# A nanobody against a chytrid COX assembly protein

The starting design is a 126-residue nanobody that sits on its target, a COX assembly mitochondrial protein from Chytridiomycetes, mainly through CDR3. All structures and binding effects here are model predictions, and none is an experimental measurement.

Target sequence: MSALKQPPAPAVAASSEDSTLPPYFPLKLRKCAQVADTFFACFEKESFPNGDPAVGRKAVATCAEPLAAYKACMEKFVGPRAERR

Starting nanobody: QVQLQESGGGLVQAGGSLRLSCAASGSSLSDYDTGWYRQAPGKEREFVAGIGVYGGIKYADSVKGRFTISRDNAKNTVYLQMNSLKPEDTAVYYCAVSEFISLYGVVTDDAYYDYWGQGTQVTVSS

Folding the sequences together gives this model.
């Protein structure tokens, strides 16, 4: 119910910011479990409802460093699979 | 590398039941999101049921209430109990596992499934 429900951002906006959730979220490869679980833990903590409608967007920003690590690992493997179809 | 073998298919009358098994070797199924897919002649392969590493379960709307997926980690096997079978359930049934794990459920997009069994035929006569 957080940033994942946002309307599809223009491709430019999504591609220009490291702090956006990737389309494969919340999947993790076992090879990426360490960085994925680090990001998941941060995001679940920071996205906990607190009355602020922007809590999800702020959680993505607050967790930007572990999000970048998660993306870096996952994108070695996901792009070829998802884009094949 | 995971090897999968389906069994339990066959010919059954409408209203009957079958239990499919998917036995794995090479890795533990407890580490993989596992799905059942089916493909009837002339149709696209479709998701039937899935069971995730974290226990999420999902069914296609067409089988909900009639089919039950379960996993026995000691036997390294996933089952699909199919009750109240209809002629439209006739298909080759495949089990598959994914290197991806879904945090909130189970992987359902077949593009993310990496290892597939050879399939077992289910034929439901009217």
């Amino acid at each position: 119910m957080s940033a994942l429900k946002q309307p599809p951002a223009p491709a430019v906006a999504a591609s220009s910011e490291d702090s956006t959730l990737p389309p494969y979220f919340p999947l993790k490869l076992r090879k990426c479990a360490q960085v994925a679980d680090t990001f998941f833990a941060c995001f679940e903590k920071e996205s906990f409802p607190n009355g602020d409608p922007a809590v999800g967007r702020k959680a993505v920003a607050t967790c930007a460093e572990p999000l970048a690590a998660y993306k870096a690992c996952m994108e070695k493997f996901v792009g070829p699979r998802a884009e094949r179809r | 590398q995971v090897q999968l073998q389906e069994s339990g298919g066959g010919l059954v009358q409408a209203g009957g039941s079958l239990r499919l098994s998917c036995a794995a070797s090479g890795s533990s199924l407890s580490d993989y999101d596992t799905g059942w897919y089916r493909q009837a002649p002339g149709k696209e392969r479709e998701f039937v049921a899935g069971i995730g590493v974290y226990g999420g379960i999902k069914y296609a709307d067409s089988v909900k209430g009639r089919f039950t997926i379960s996993r026995d980690n000691a036997k390294n096997t996933v089952y699909l109990q199919m009750n109240s079978l209809k002629p439209e359930d006739t298909a080759v049934y495949y089990c598959a596992v994914s290197e991806f794990i879904s945090l909130y459920g189970v992987v359902t997009d077949d593009a993310y499934y990496d290892y597939w069994g050879q399939g077992t035929q289910v034929t439901v006569s009217s």

Numbering runs sequentially along each chain, not by an antibody scheme. CDR3 lies along a short target strand, Leu27 to Leu29, with binder Ile101 and Leu103 making backbone hydrogen bonds to target Lys28 and Pro26. Binder Phe100 rests between that strand and the helix carrying Met74, Val78 and Arg81. Binder Glu99 and Asp114 form salt bridges with target Arg30 and Arg81, while Tyr32 of CDR1 leans on Arg30 and Tyr54 of CDR2 hydrogen-bonds to Lys28. Each design is made from, and compared with, the best so far, called the parent sequence.

1. With serine in place of Phe100 in CDR3, the modelled interaction gets much weaker. The ring lay against target Leu27, Leu29, Met74, Val78 and Arg81, and without it no reliable pose emerges. A small polar side chain probably cannot cover this largely hydrophobic patch.

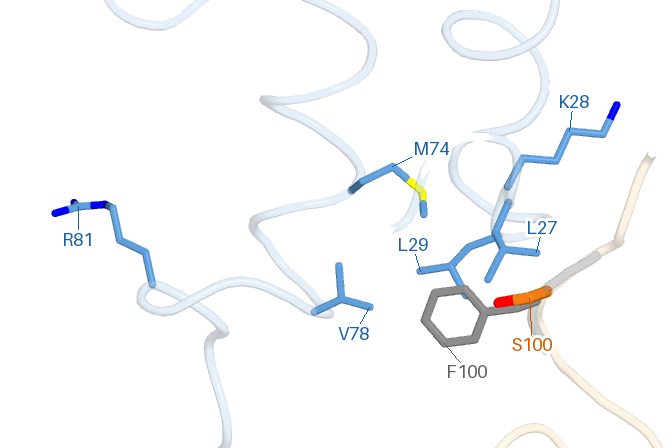
Serine in place of Phe100 near target Leu27, Leu29, Met74 and Val78, with the old side chain gray, the new one orange and target residues blue. Each close-up shows one of several predicted models, with close polar atoms joined by dashes; some don't hold up in repeat predictions, and the text doesn't count them.

2. Isoleucine in place of Ala111 in CDR3 is expected to give a stronger binder. Like alanine, it touches target Arg85, but its backbone now hydrogen-bonds to Arg81, and binder Asp110 gains a salt bridge with Arg85. The larger side chain may settle this stretch against the arginines. This design becomes the parent sequence.

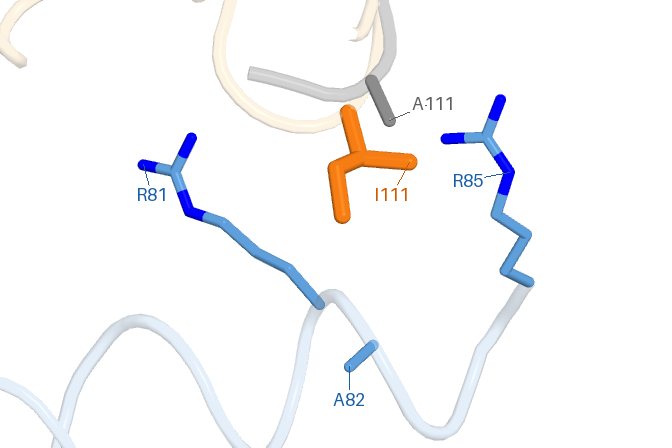
Isoleucine in place of Ala111, beside target Arg81, Ala82 and Arg85.

3. Aspartate in place of Leu103 in CDR3 makes the modelled interaction weaker. Leucine's backbone bond to target Pro26 and its packing against Pro26 and Phe40 give way to a salt bridge with Lys28, and binder Tyr54 and Ile111 lose their hydrogen bonds. The carboxylate also lands near target Asp37, and that repulsion, with the lost packing, may outweigh the salt bridges gained here and elsewhere.

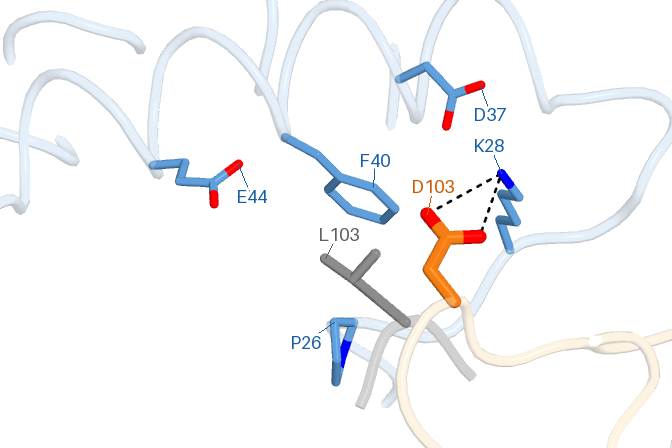
Aspartate in place of Leu103, among target Pro26, Lys28, Asp37 and Phe40.

4. A design with aspartate in place of Ile111 is expected to be a much weaker binder. The backbone bond to target Arg81 survives, but the packing against Arg85 goes and no salt bridge replaces it. Despite the nearby positive charges, the position seems to prefer a nonpolar side chain.

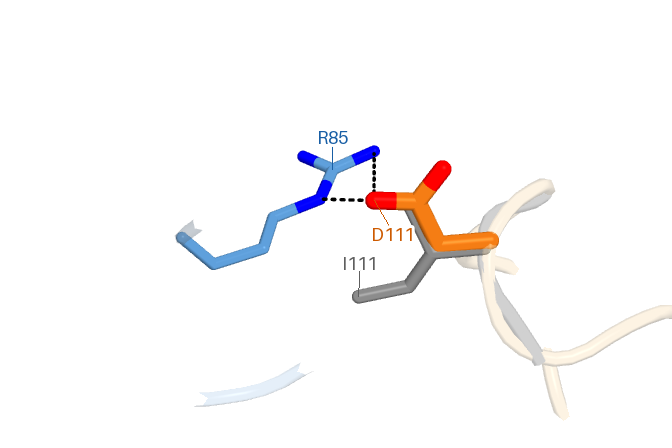
Aspartate in place of Ile111 near target Arg85, with the old binder overlaid on the new pose.

5. With isoleucine in place of Tyr32 in CDR1 and phenylalanine in place of Tyr104 in CDR3, the modelled interaction gets much weaker. Position 32 only grazes target Arg30 before and after. Phe104 still meets Pro26 but lacks the hydroxyl that bonded to Glu44, and binder Tyr54 loses its bond to Lys28. Neither replacement can be blamed separately.

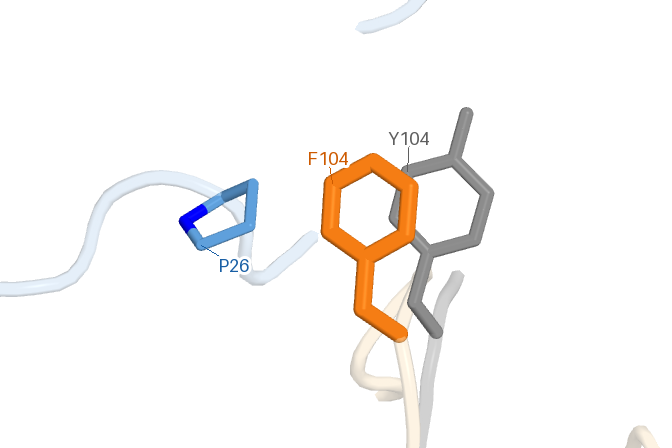
Phenylalanine in place of Tyr104 near target Pro26, with the old binder overlaid on the new pose.

6. Glutamate in place of Asp31 in CDR1 leaves the modelled interaction about the same. A backbone hydrogen bond to target Arg30 is exchanged for a salt bridge with the same residue, apparently an even trade. The parent sequence keeps aspartate.

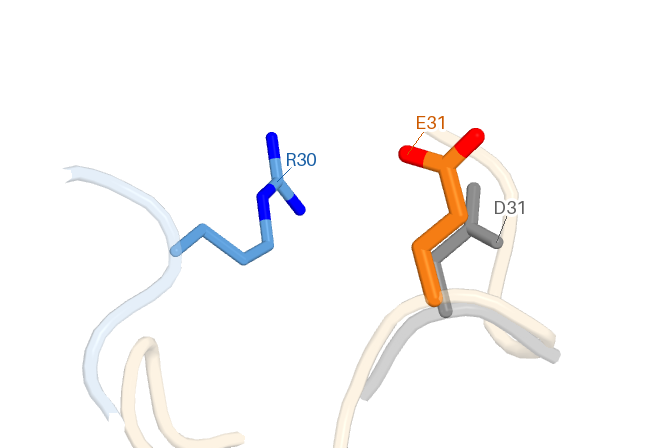
Glutamate in place of Asp31, next to target Arg30.

7. With arginine in place of Tyr104, predicted binding is essentially unchanged, and the parent sequence stands. Arginine keeps the packing against target Pro26 and gives up the hydrogen bond to Glu44. That bond therefore looks dispensable, and its loss alone is unlikely to explain design 5.

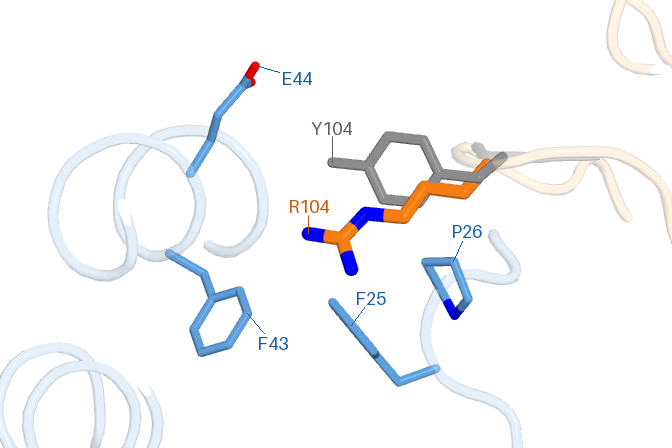
Arginine in place of Tyr104, with target Phe25, Pro26, Phe43 and Glu44.

8. Phenylalanine in place of Tyr54 in CDR2, with arginine in place of Leu103, makes the modelled interaction stronger. Arg103 keeps leucine's backbone bond to target Pro26 and its packing against Pro26 and Phe40, and adds a salt bridge with Glu44. Phe54 lets go of target Lys28, and binder Asp110 loses its bridge to Arg85. Arginine's long stem and positive tip plausibly explain the gain, though the replacements are not tested apart. Both enter the parent sequence.

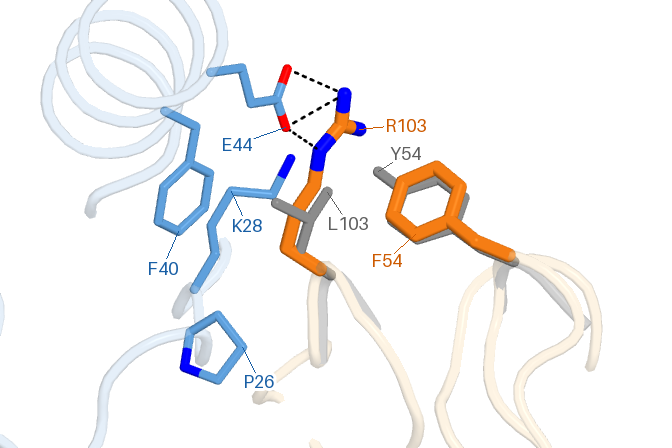
Arginine in place of Leu103 and phenylalanine in place of Tyr54, with target Pro26, Lys28, Phe40 and Glu44.

9. Isoleucine in place of Glu99 and lysine in place of Tyr112, both in CDR3, are expected to make a much weaker binder. Glu99 only brushes the target in this parent, and isoleucine picks up contact with Leu29. Lys112 keeps target Leu27 but misses Val78, which the tyrosine also covered. Lost packing and added positive charge near a basic surface could both contribute.

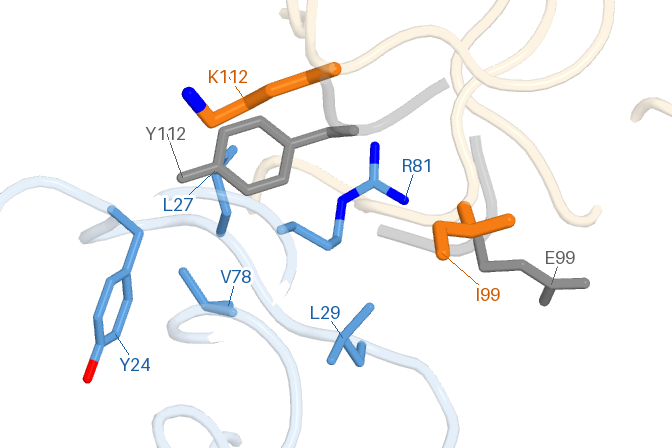
Isoleucine in place of Glu99 and lysine in place of Tyr112, with target Leu27, Leu29, Val78 and Arg81.

10. The modelled interaction gets much weaker with serine in place of Asp109 and lysine in place of Tyr113, both in CDR3. Aspartate's salt bridge with target Arg85 and tyrosine's glancing contact with Arg81 disappear, as does binder Ile111's backbone bond to Arg81. Together the replacements make the loop more positive, which probably suits these arginines poorly.

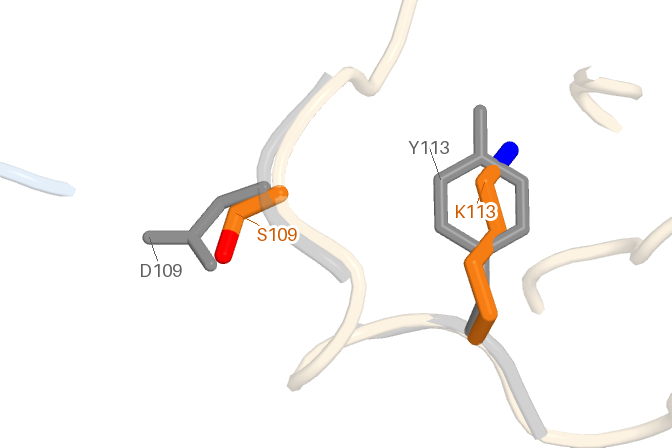
Serine in place of Asp109 and lysine in place of Tyr113, with the old binder overlaid on the new pose and no target residue close enough to draw.

11. Asparagine in place of Ser102 in CDR3 is expected to yield a stronger binder. Serine hardly reached target Pro26 and Leu27, whereas asparagine lies against both, suggesting that a little more bulk fills a gap. Binder Asp110 regains its salt bridge with Arg85, although Val107 loses contact with Leu27. This is the new parent sequence.

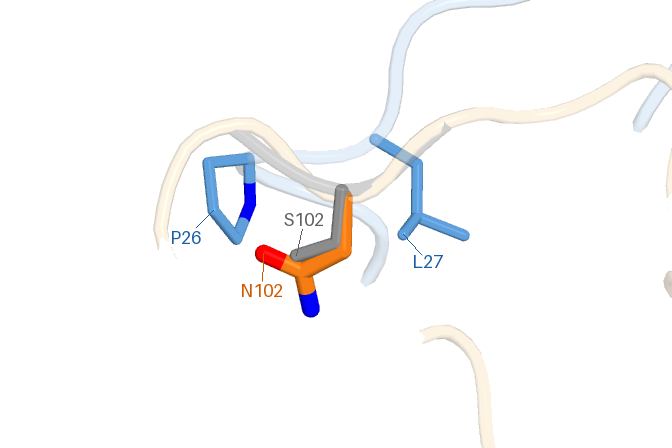
Asparagine in place of Ser102, beside target Pro26 and Leu27.

12. With tryptophan in place of Phe100, the modelled interaction gets much weaker. The larger ring still meets target Leu27, Leu29, Met74 and Val78, but no longer Arg81. Binder Asn102 and Arg103 lose their packing against Pro26, and Asp109 its bridge to Arg85. Despite new contacts through binder Tyr32 and Ile101, the extra bulk seems to unseat the loop.

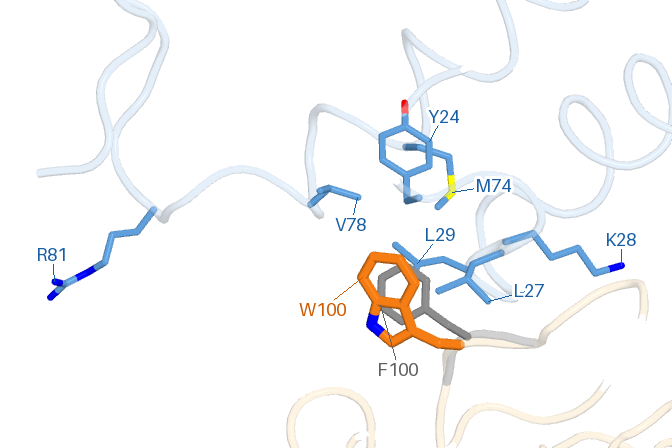
Tryptophan in place of Phe100, among target Leu27, Leu29, Met74, Val78 and Arg81.

13. Glutamate in place of Ser98 and asparagine in place of Phe100, both in CDR3, give what is expected to be a much weaker binder. Ser98 had no lasting target contact, and the new design cannot be placed with confidence. Losing the ring is the likely cause, as in design 1, but the glutamate may contribute.

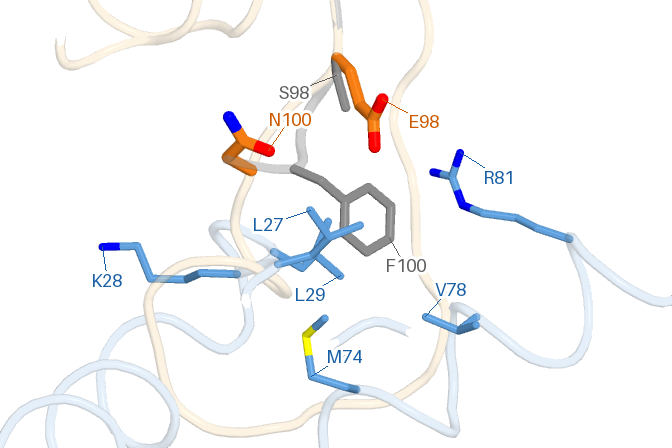
Glutamate in place of Ser98 and asparagine in place of Phe100, overlaid on the earlier design's pose near target Leu27, Leu29, Met74 and Val78.

14. Leucine in place of Ile101 in CDR3 makes the modelled interaction weaker. Both residues form the same backbone bond with target Lys28, so the contacts do not explain the difference. Isoleucine's branching close to the backbone may better support an extended strand.

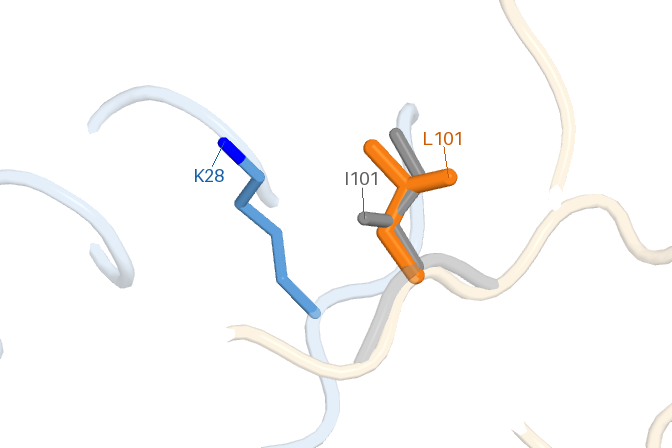
Leucine in place of Ile101 near target Lys28, with the old binder overlaid on the new pose.

15. A design with isoleucine in place of Tyr112 is expected to be a weaker binder. Tyrosine spans target Leu27 and Val78, while isoleucine only skims Leu27 and Arg81. Binder Tyr32 and Ile101 gain contacts, but Asn102 leaves Pro26 and Asp110 leaves Arg85. The ring's reach appears to matter, beyond hydrophobicity alone.

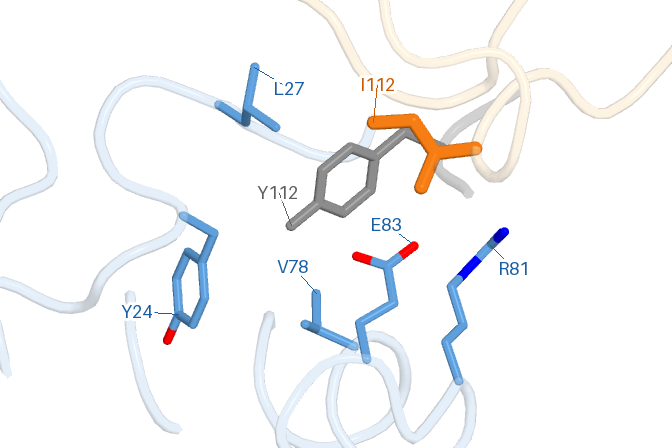
Isoleucine in place of Tyr112, with target Tyr24, Leu27, Val78 and Arg81.

16. With leucine in place of Phe100 and asparagine in place of Tyr112, the modelled interaction gets much weaker. Leucine touches only target Leu29 and Ala82, and asparagine trades the packing on Leu27 and Val78 for a hydrogen bond to Arg85. Binder Asp31 and Glu99 also lose their backbone bonds to Arg30. New salt bridges elsewhere apparently cannot compensate for removing both rings.

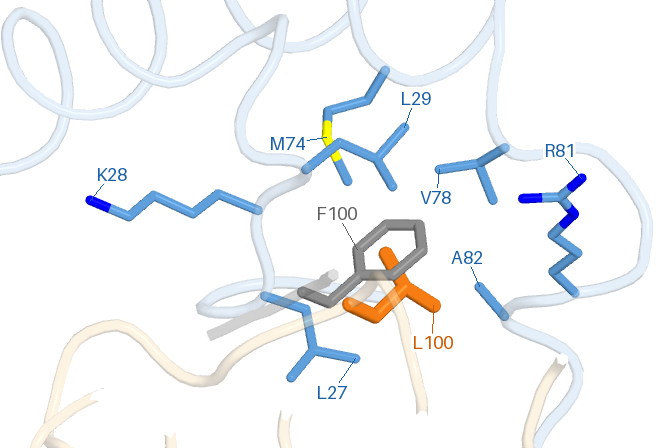
Leucine in place of Phe100, among target Leu27, Leu29, Met74, Val78 and Ala82.

17. Glycine in place of Asp31, with leucine in place of Asp110 in CDR3, is expected to produce a much weaker binder. Glycine keeps the backbone bond to target Arg30, but leucine cannot replace the salt bridge with Arg85. Binder Asp109 and Ile111 lose their bonds to Arg85 and Arg81 as well. This points toward position 110, although a more flexible CDR1 could share the blame.

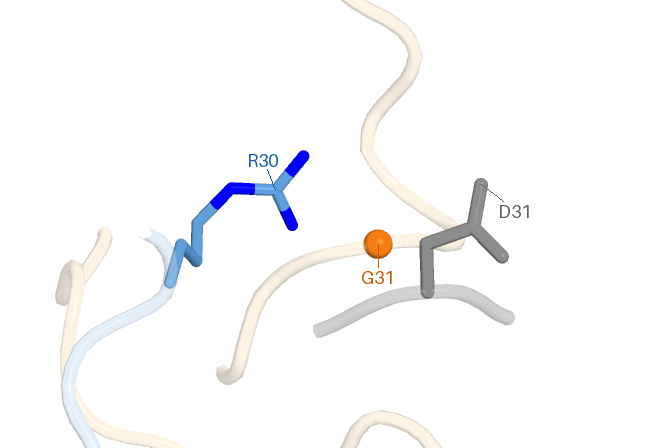
Glycine in place of Asp31, next to target Arg30.

18. With tryptophan in place of Asn102, the modelled interaction gets much weaker. Asparagine fitted against target Pro26 and Leu27, but the tryptophan design has no dependable pose. The space that takes serine or asparagine is probably too small for an indole.

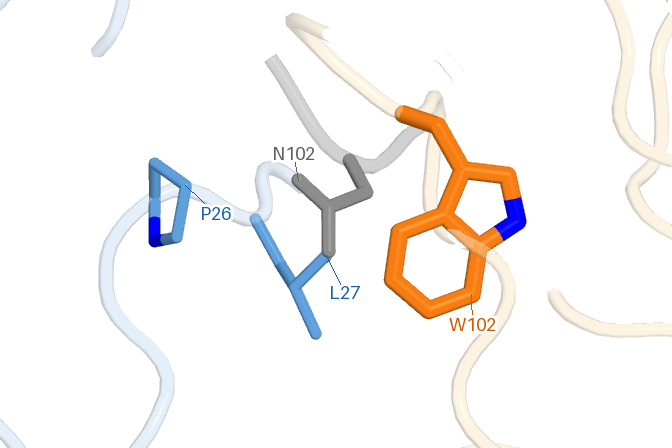
Tryptophan in place of Asn102, with target Pro26 and Leu27.

The best overall is design 11, which carries Phe54, Asn102, Arg103 and Ile111. Its interface is confidently modelled, and it is expected to be a much stronger binder than the starting nanobody.

Final sequence: QVQLQESGGGLVQAGGSLRLSCAASGSSLSDYDTGWYRQAPGKEREFVAGIGVFGGIKYADSVKGRFTISRDNAKNTVYLQMNSLKPEDTAVYYCAVSEFINRYGVVTDDIYYDYWGQGTQVTVSS

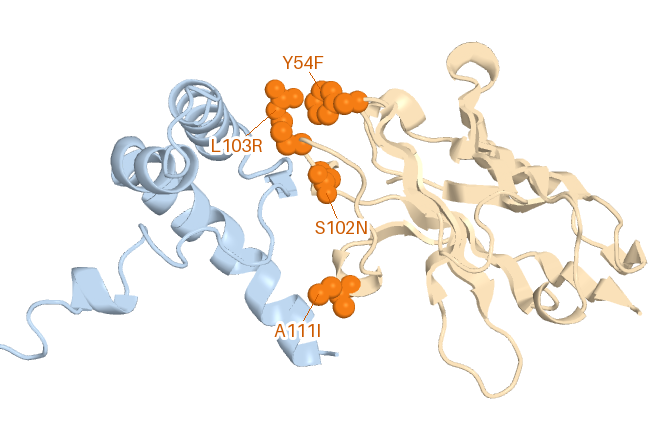
The whole final complex, with the target pale blue, the binder pale orange and the side chains that differ from the start as orange spheres.

Against this target, the predictions favor a CDR3 that pairs its backbone with target Pro26, Lys28 and Arg30 and covers the hydrophobic patch between strand and helix. Binder position 100 is central and wants phenylalanine, with Tyr112 alongside spanning target Leu27 and Val78. Along the loop, the preferences are isoleucine at 101, a modest side chain such as asparagine at 102, and at 103 a long one such as arginine, which packs against target Pro26 and Phe40 and reaches Glu44. Facing target Arg81 and Arg85, the favored arrangement is a nonpolar Ile111 among the acidic Asp109, Asp110 and Asp114, though the evidence for those acids is indirect. Binder position 31 tolerates glutamate, and 104 tolerates arginine.

The predictions argue against small polar residues at 100, tryptophan at 100 or 102, aspartate at 103 or 111, and giving up the ring at 112. Paired replacements also caution against reducing the negative charge that faces the target's arginines.